The starting design is a nanobody that meets its target, a bacterial DUF3343 domain-containing protein, mostly through its CDR3 loop.

Target sequence: MRYGVIAFDSTHAAIHAEKRLKARCKVSMMPTPRQITASCGISIRFFPDDLGVVREELAALGSSRLYAIYGIADDGSIHPV

Starting design: QVQLQESGGGLVQAGGSLRLSCAASGGLSRFKGLAWFRQAPGKAREFAAGISTKDGSTDYEDSVKGRFTISRDNAKNTMYLQMNSLKPEDTAVYYCAAGRMLINGKISDANGYNYWGKGTQVTVSS

Backbone model:
Amino acid sequence: MRYGVIAFDSTHAAIHAEKRLKARCKVSMMPTPRQITASCGISIRFFPDDLGVVREELAALGSSRLYAIYGIADDGSIHPV
Amino acid sequence: QVQLQESGGGLVQAGGSLRLSCAASGGLSRFKGLAWFRQAPGKAREFAAGISTKDGSTDYEDSVKGRFTISRDNAKNTMYLQMNSLKPEDTAVYYCAAGRMLINGKISDANGYNYWGKGTQVTVSS
Repeated sequence: MRYGVIAFDSTHAAIHAEKRLKARCKVSMMPTPRQITASCGISIRFFPDDLGVVREELAALGSSRLYAIYGIADDGSIHPV
Repeated sequence: QVQLQESGGGLVQAGGSLRLSCAASGGLSRFKGLAWFRQAPGKAREFAAGISTKDGSTDYEDSVKGRFTISRDNAKNTMYLQMNSLKPEDTAVYYCAAGRMLINGKISDANGYNYWGKGTQVTVSS
């Protein structure tokens, strides 16, 4: 995968997750890819090497409907990771 | 953590029926798509049946249409696949899948499914 994307059910969830992740790794906000049918138009981009840290931090947010994690391939295709 | 657990697979004669169940820990209401995929020996995993949680619409692969029915019971947090008029070519491992989001709005796109069961074997003898 070229980079990772975290999509969210709400803007609050996206902002909260970004604050936590910034303490651990490089992340940036981005528009949610149009192919992803999400309630929130804001997503978080992360480097592939940080997937372990991303999973760890998002698991700590609890079991609610907050997020889904995807990989973006070189051809732009989207895959769950 | 969300876990999906299939049950109801087994050996059945051609023309027979089976009902598969998929129990979802933490409930079904958190997902936008619910589906069954299947993988026959030596073949790629393929979409069999799916249901959108938004409007209850269903989709089926052509080879199972009219024979398989997907349904759900939100109170029991369980999805079902009723399989009737089974054929030897229906022999496969059947996986339940759940997606928090859909890719391209398609229930049939496997890339929209973030959670997968371990699979249950269905074998249809001639």

Numbering runs sequentially along each chain rather than following an antibody scheme. All structures and shifts in binding described here are predictions, not measurements.

The binder's Arg100 to Asn104 lie across the target, with Met101 against target Ala7, Phe8 and Ala68, and the backbone running beside target Gln35 to Thr37. Further along CDR3, Asn111 reaches target Ile78 to Pro80, while Arg30 and Lys32 add contacts from CDR1. Each new design makes changes to the binder and is compared with the incumbent, the best design so far.

What does Arg100→Phe/Ile103→Leu do? Arg100 forms a salt bridge with target Asp9 and hydrogen-bonds to the backbone of Ser64, Arg65 and Tyr67. Ile103 rests on target Ile36 and Tyr70.

Result: The design ranks about level, so the start remains the incumbent. Phe100 lies against target Ala7 to Asp9 and Leu66 to Ala68, and Leu103 against Gln35 and Ile78. The binder's Arg30 takes over the salt bridge, but Asn111 loses its hydrogen bonds, so gains and losses may cancel.

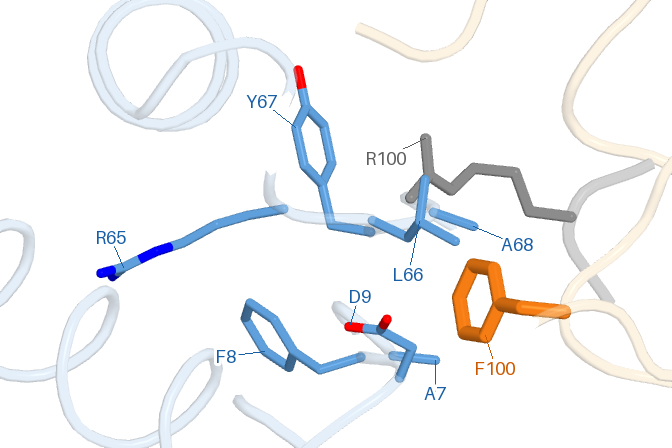
Arg100→Phe near target Asp9, Arg65 and Tyr67, with the old side chain gray, the new one orange and target residues blue. Here and below, any dashes link polar atoms that lie close in one sampled model; some don't hold up in repeat predictions, and the text doesn't count them.

How does Asn111→Asp/Asn114→Trp fare? Asn111 hydrogen-bonds to the target's Ile78 backbone and His79, while Asn114 only grazes target Ala68 to Tyr70 and Pro80.

Result: It ranks lower, with no reliable binding pose. Aspartate lacks asparagine's hydrogen-bond donor and tryptophan needs far more room; either could be responsible.

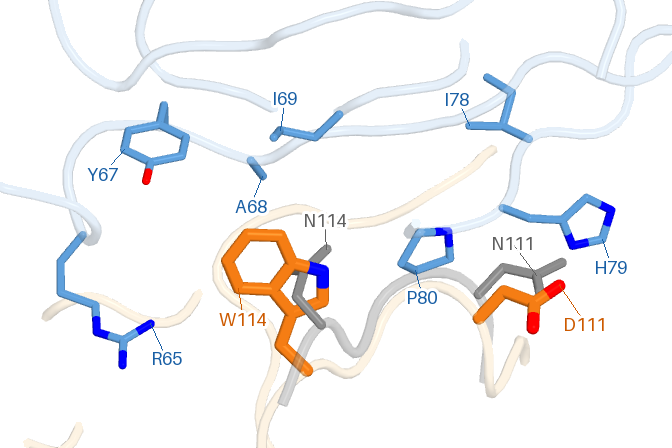
Asn111→Asp/Asn114→Trp near target Ala68, Ile78, His79 and Pro80.

What about Arg30→Tyr/Met101→Pro? Arg30 touches target Ser63 and Arg65. Met101 nestles among target Ala7, Phe8, Ile36 to Ala38 and Ala68.

Result: The design is predicted to bind worse and cannot be placed confidently. Proline is the likelier culprit, since it shortens a central side chain and constrains the loop.

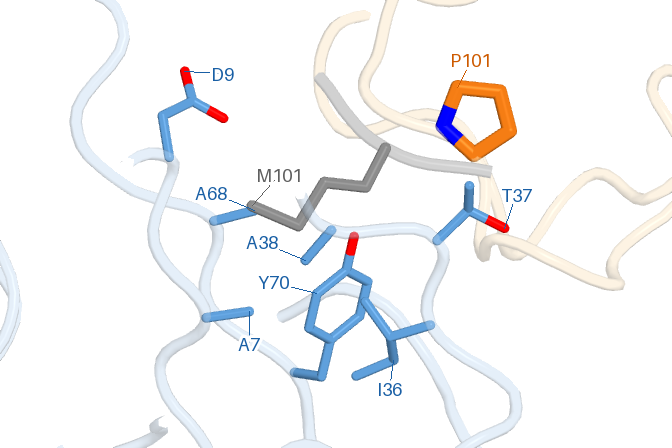
Met101→Pro, laid onto the earlier design's pose, with target Ala7, Ile36 and Ala68.

What follows from Ser29→Arg/Arg100→Ser? Ser29, in CDR1, has no lasting contact, whereas Arg100 has its salt bridge and backbone hydrogen bonds.

Result: The ranking is essentially unchanged, and the incumbent stays. Arg29 finds no partner, and Ser100 keeps only the bond to target Tyr67. Arg100's polar network may be worth less than it appears.

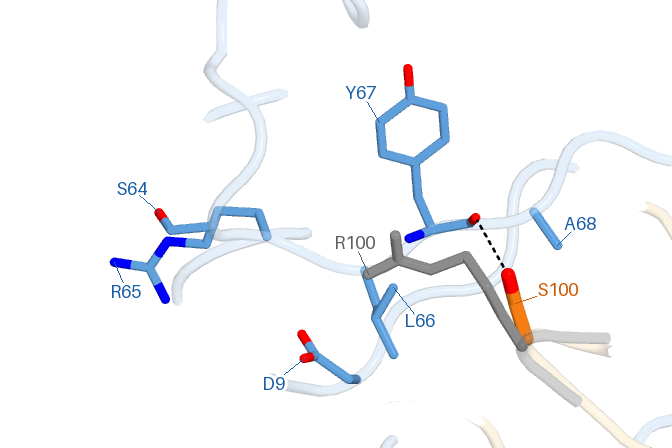
Arg100→Ser near target Asp9, Arg65 and Tyr67.

What happens with Leu102→Trp/Gly105→Gln? Leu102 hydrogen-bonds through its backbone to target Thr37, which Gly105 just brushes.

Result: The pair is computed to be unfavorable, and the pose becomes uncertain. Both changes add bulk where the chains come close, which may disturb the backbone pairing.

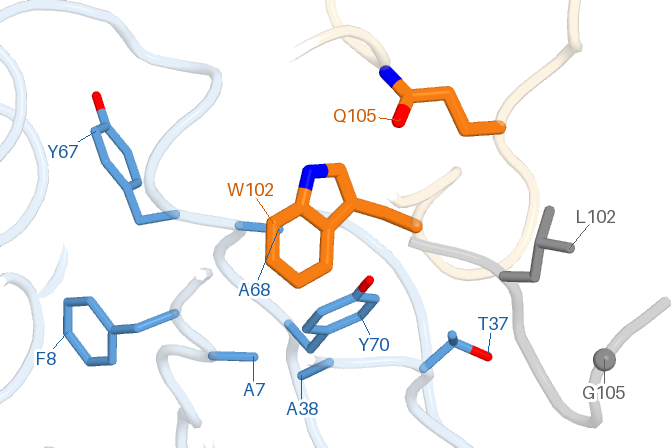
Leu102→Trp/Gly105→Gln around target Thr37 and Ala38.

How does Leu102→Asp/Asn111→Tyr compare? These changes affect two separate contacts, Leu102's with target Thr37 and Asn111's with target Ile78 to Pro80.

Result: It ranks worse, with no dependable pose. A new charge beside the paired backbone could be costly, as could a large ring replacing a compact amide.

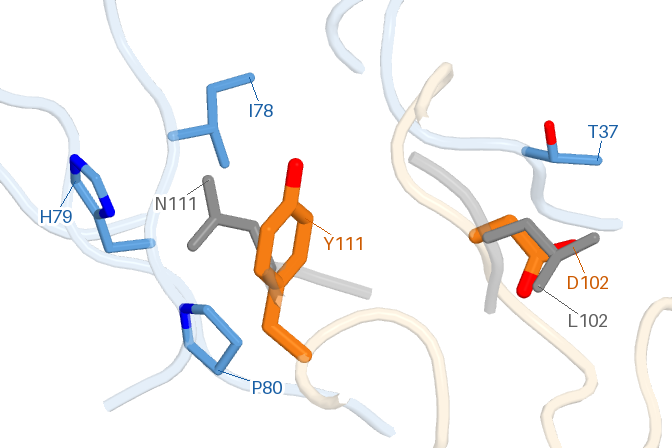
Leu102→Asp/Asn111→Tyr with target Thr37, Ile78 and His79.

What does Arg30→Ser/Ser52→Asn bring? Arg30 bonds to the target's Ser63 backbone and leans on its Arg65. Ser52, in CDR2, makes no steady contact.

Result: This design is predicted to bind better and becomes the incumbent. Ser30 merely skims target Asp9 and Asn52 engages nothing, so new contacts do not explain the gain. Removing a positive charge beside target Arg65 may help.

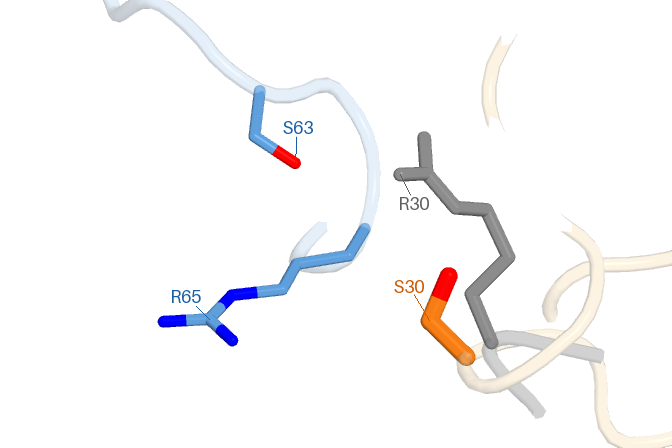
Arg30→Ser near target Ser63 and Arg65.

Where does Asn111→Asp/Gly112→Glu land? Asn111 still holds target Ile78 and His79, and its neighbor Gly112 has no regular contact.

Result: It lands far lower in the ranking, without a trustworthy pose. Aspartate cannot donate a hydrogen bond to a backbone carbonyl, and losing glycine may also strain the loop.

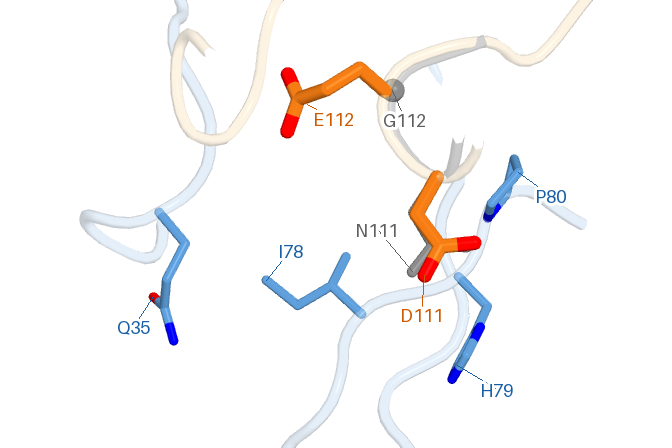
Asn111→Asp/Gly112→Glu, laid onto the earlier design's pose, with target Ile78, His79 and Pro80.

What comes of Lys32→Asn/Asn111→Val? In the incumbent, Lys32 forms a salt bridge with target Asp9 and touches Thr37. Asn111 keeps its bonds to target Ile78 and His79.

Result: The design is predicted to bind much worse, and its placement is unresolved. Asparagine has no charge and valine no polar group, so two polar attachments are probably lost together.

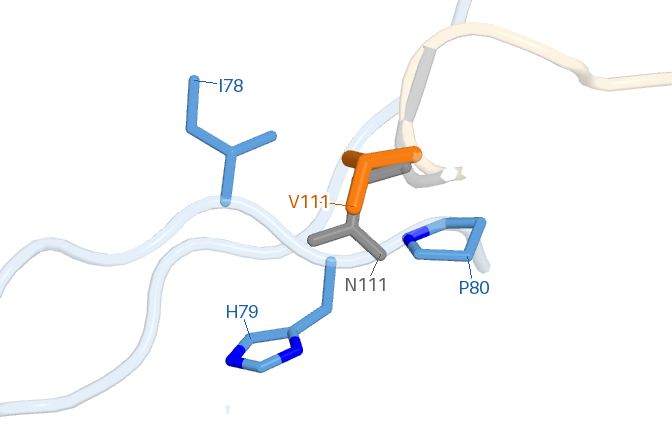
Asn111→Val beside target Ile78, His79 and Pro80.

How about Lys32→Arg/Asn114→Gln? Both lengthen a side chain while keeping its character. Lys32 pairs with target Asp9, and Asn114 lightly touches target Ala68 to Tyr70 and Pro80.

Result: It ranks about the same and is not carried forward. Gln114 gains a hydrogen bond to target Tyr70 while Arg32 gives up the salt bridge, possibly an even trade.

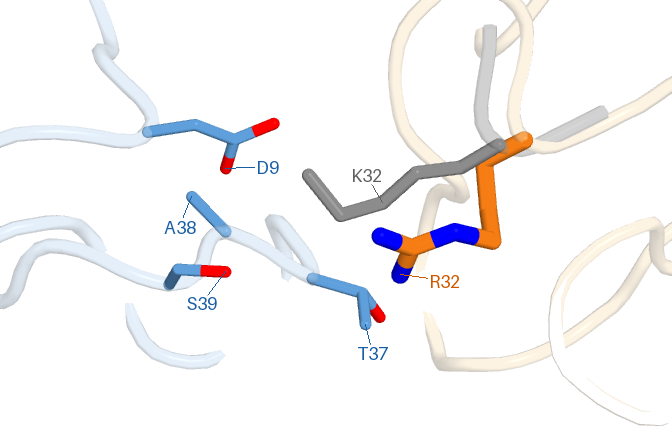
Lys32→Arg near target Asp9 and Thr37.

What is the effect of Ile103→Met/Asn114→Gln? Ile103 now sits against target Ile36, Tyr70 and Ile78, and Asn114 has the same light contacts.

Result: The design ranks higher and takes over as incumbent. Met103 keeps those partners and adds target Gln35, while Gln114 makes only glancing contact. Flexible, unbranched methionine may fit this largely hydrophobic patch better, though the two changes are not tested apart.

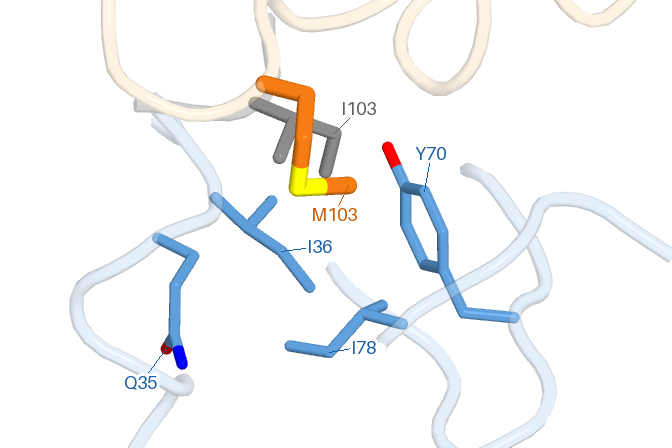
Ile103→Met among target Gln35, Ile36, Tyr70 and Ile78.

What does Asn111→Trp/Gln114→Tyr do? Asn111 bonds to target Ile78 and His79, and Gln114 skims target Ala68, Tyr70 and Pro80.

Result: It ranks far worse, and no convincing pose emerges. Two aromatic rings may crowd the surface around target Pro80 while displacing the amide's hydrogen bonds.

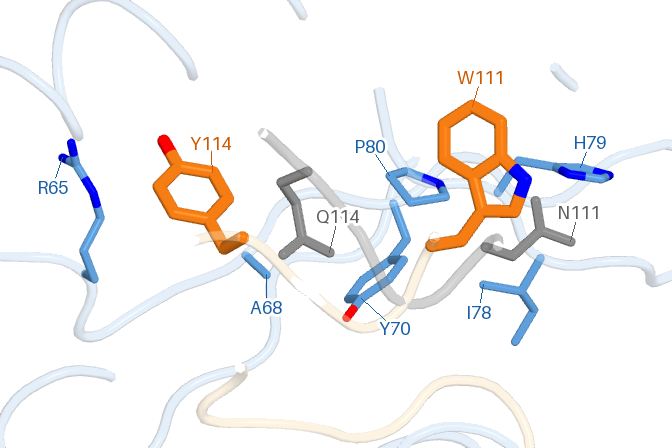
Asn111→Trp/Gln114→Tyr near target Tyr70, His79 and Pro80.

How does Met103→Ser/Asn111→Leu turn out? Met103 covers target Gln35, Ile36, Tyr70 and Ile78, and Asn111 bonds to that same Ile78 and to His79.

Result: The pair is computed to be strongly unfavorable, with the pose in doubt. Serine probably leaves the hydrophobic patch uncovered, and leucine, though close to asparagine in size, cannot form side-chain hydrogen bonds.

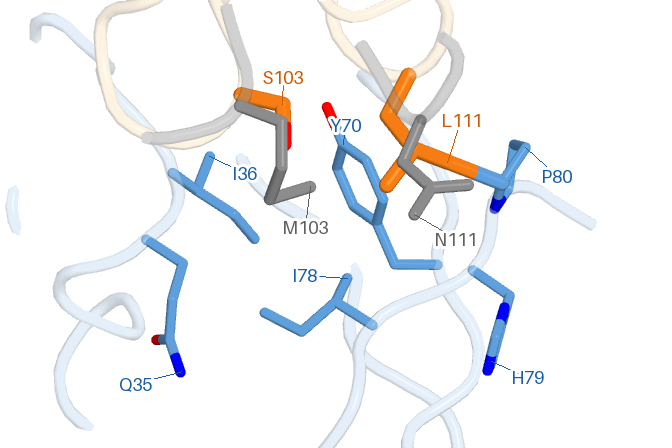
Met103→Ser/Asn111→Leu with target Ile36, Tyr70, Ile78 and His79.

What happens with Ser30→Lys/Tyr115→Arg? Ser30 now rests on target Arg65, and Tyr115, at the end of CDR3, has no stable contact.

Result: The design ranks much lower. Lys30 makes no steady contact, and Arg115 grazes target Arg65 and Leu66. The binder also loses hydrogen bonds from Arg100 to target Ser64 and from Asn111 to target His79. Extra positive charge near target Arg65 is a plausible cause.

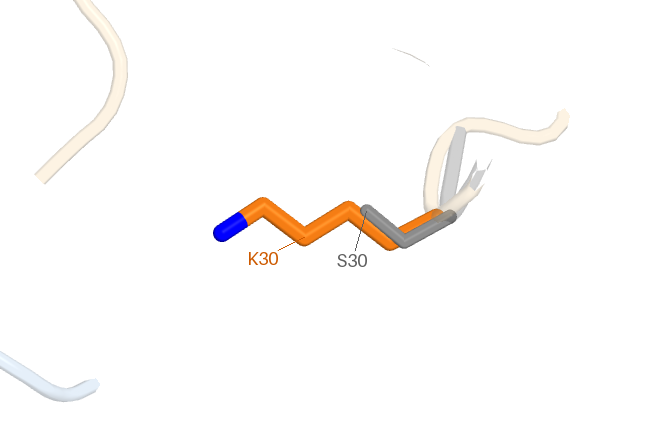
Ser30→Lys, with the old binder laid onto the new pose and no target residue close enough to draw.

What about Leu102→Pro/Asn104→Asp? Both residues pair backbone to backbone with the target, Leu102 with Thr37 and Asn104 with Gln35.

Result: It is predicted to bind far worse and has no credible pose. Proline lacks a backbone NH and restricts the chain's shape, which likely breaks the pairing; the new charge may add to the cost.

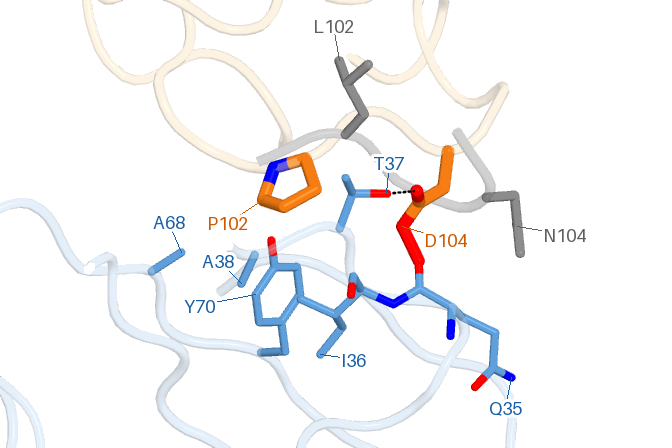
Leu102→Pro/Asn104→Asp along target Gln35, Ile36 and Thr37.

How does Met101→Phe/Ile107→Val fare? Met101 contacts target Ala7, Phe8, Ile36 to Ala38, Tyr67 and Ala68. Ile107, also in CDR3, has no persistent contact.

Result: The design is predicted to bind far better and is the new incumbent. Phe101 keeps most of those neighbors, trading target Tyr67 for Asp9, and the binder's Gln114 settles onto target Ala68. A broad, rigid ring probably fills this alanine-lined site more fully. Val107 stays clear of the target, though it could act indirectly.

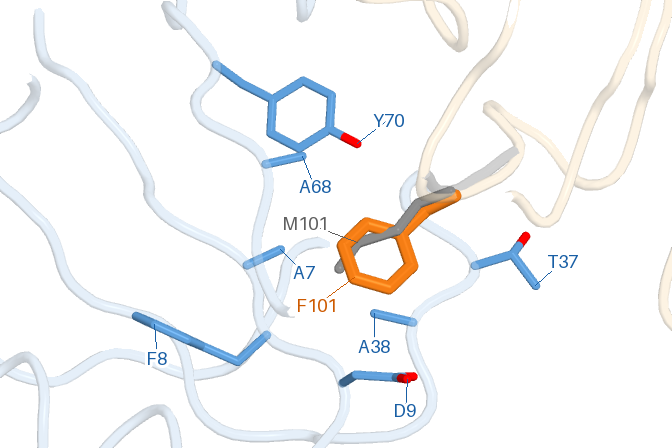
Met101→Phe among target Ala7, Phe8, Ala38 and Ala68.

What follows from Arg100→Asp/Phe101→Met? Arg100 now lies against target Arg65 and Ala68 without its salt bridge, and Phe101 occupies the site between target Ala7, Ala38 and Ala68.

Result: It ranks far lower. Asp100 makes only faint contact, Met101 returns to roughly its old place, and the binder's Gln114 no longer sits firmly on target Ala68. Val107 is still present, which fits the ring having driven the previous gain, but aspartate near target Asp9 may also hurt.

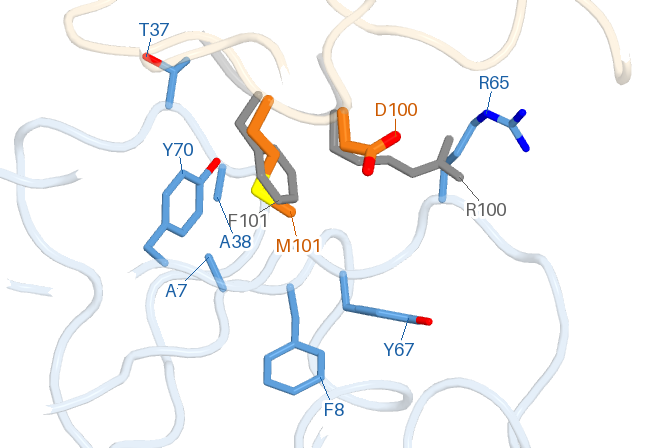
Arg100→Asp/Phe101→Met with target Ala7, Phe8, Arg65 and Tyr67.

Where does Lys32→Arg/Leu102→Ser land? Lys32 has its salt bridge with target Asp9, and Leu102 its backbone bonds to target Thr37.

Result: The pair is computed to be very unfavorable. Arg32 leaves the salt bridge for the target's Thr37 backbone, and Ser102 retains only the backbone-to-backbone link. Since Arg32 appeared earlier in a design that held level, suspicion falls more on losing leucine.

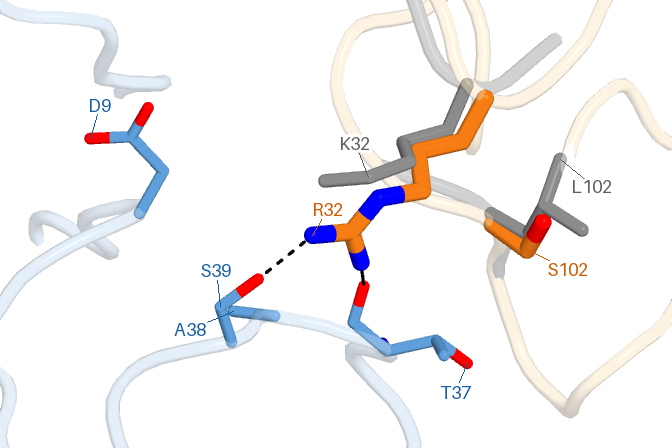
Lys32→Arg/Leu102→Ser near target Asp9, Thr37 and Ala38.

What comes of Leu102→Ser/Tyr113→His? Leu102 bonds to target Thr37, and Tyr113, in CDR3, just reaches target Pro80.

Result: The design ranks worse, and its pose shifts. Ser102 still bonds to target Thr37 and the binder's Arg100 regains its salt bridge, but His113 makes no lasting contact and Phe101 slips off target Ile36 and Thr37. Leucine's side chain may help hold the loop in shape.

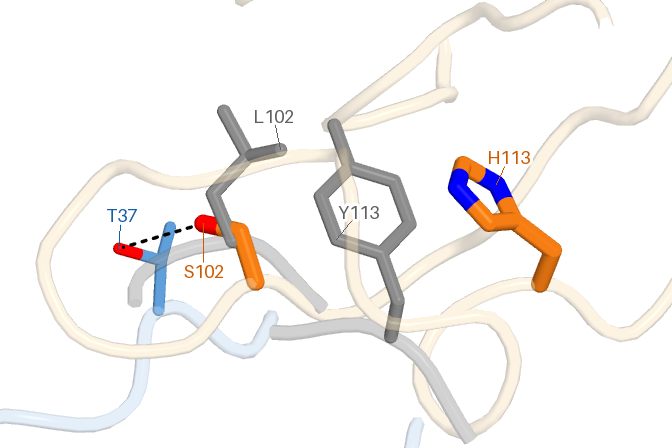
Leu102→Ser/Tyr113→His with target Thr37.

The best design overall carries Arg30→Ser/Ser52→Asn/Met101→Phe/Ile103→Met/Ile107→Val/Asn114→Gln. It is predicted to bind far better than the start, with a confidently modelled interface.

Final design: QVQLQESGGGLVQAGGSLRLSCAASGGLSSFKGLAWFRQAPGKAREFAAGINTKDGSTDYEDSVKGRFTISRDNAKNTMYLQMNSLKPEDTAVYYCAAGRFLMNGKVSDANGYQYWGKGTQVTVSS

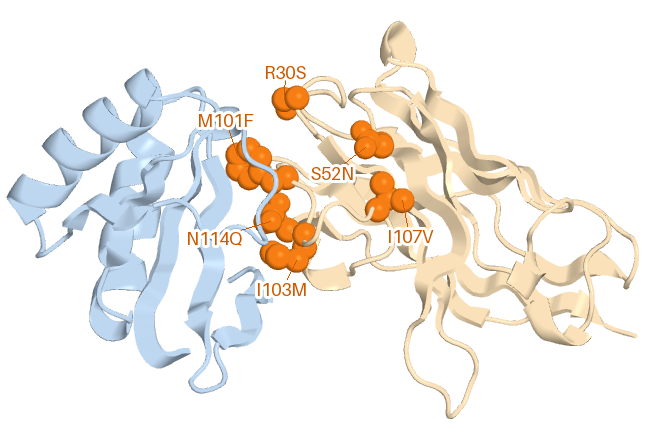
The final complex, with the target pale blue, the binder pale orange and side chains that differ from the start as orange spheres.

So what does this target want? Changes came in pairs, so individual preferences are inferred, but the predictions favor a CDR3 that combines hydrophobic side chains with close backbone pairing. They favor phenylalanine at binder position 101, against target Ala7, Phe8, Ala38 and Ala68, and methionine at 103, across target Ile36, Tyr70 and Ile78. Leu102 and Asn104 supply the backbone bonds to target Thr37 and Gln35, with Gly105 alongside.

Around that core, the predictions favor a compact, neutral amide at 111, where Asn111 bonds to target Ile78 and His79. They also favor Lys32 opposite target Asp9, a small uncharged residue at 30, and glutamine at 114 near target Tyr70. Position 100 looks more forgiving, as designs with phenylalanine or serine there held level.

The predictions argue against proline at 101 or 102, aromatic rings at 114, and added positive charge near target Arg65. They argue most consistently against replacing Leu102 or Asn111, since every design that changed either ranked lower.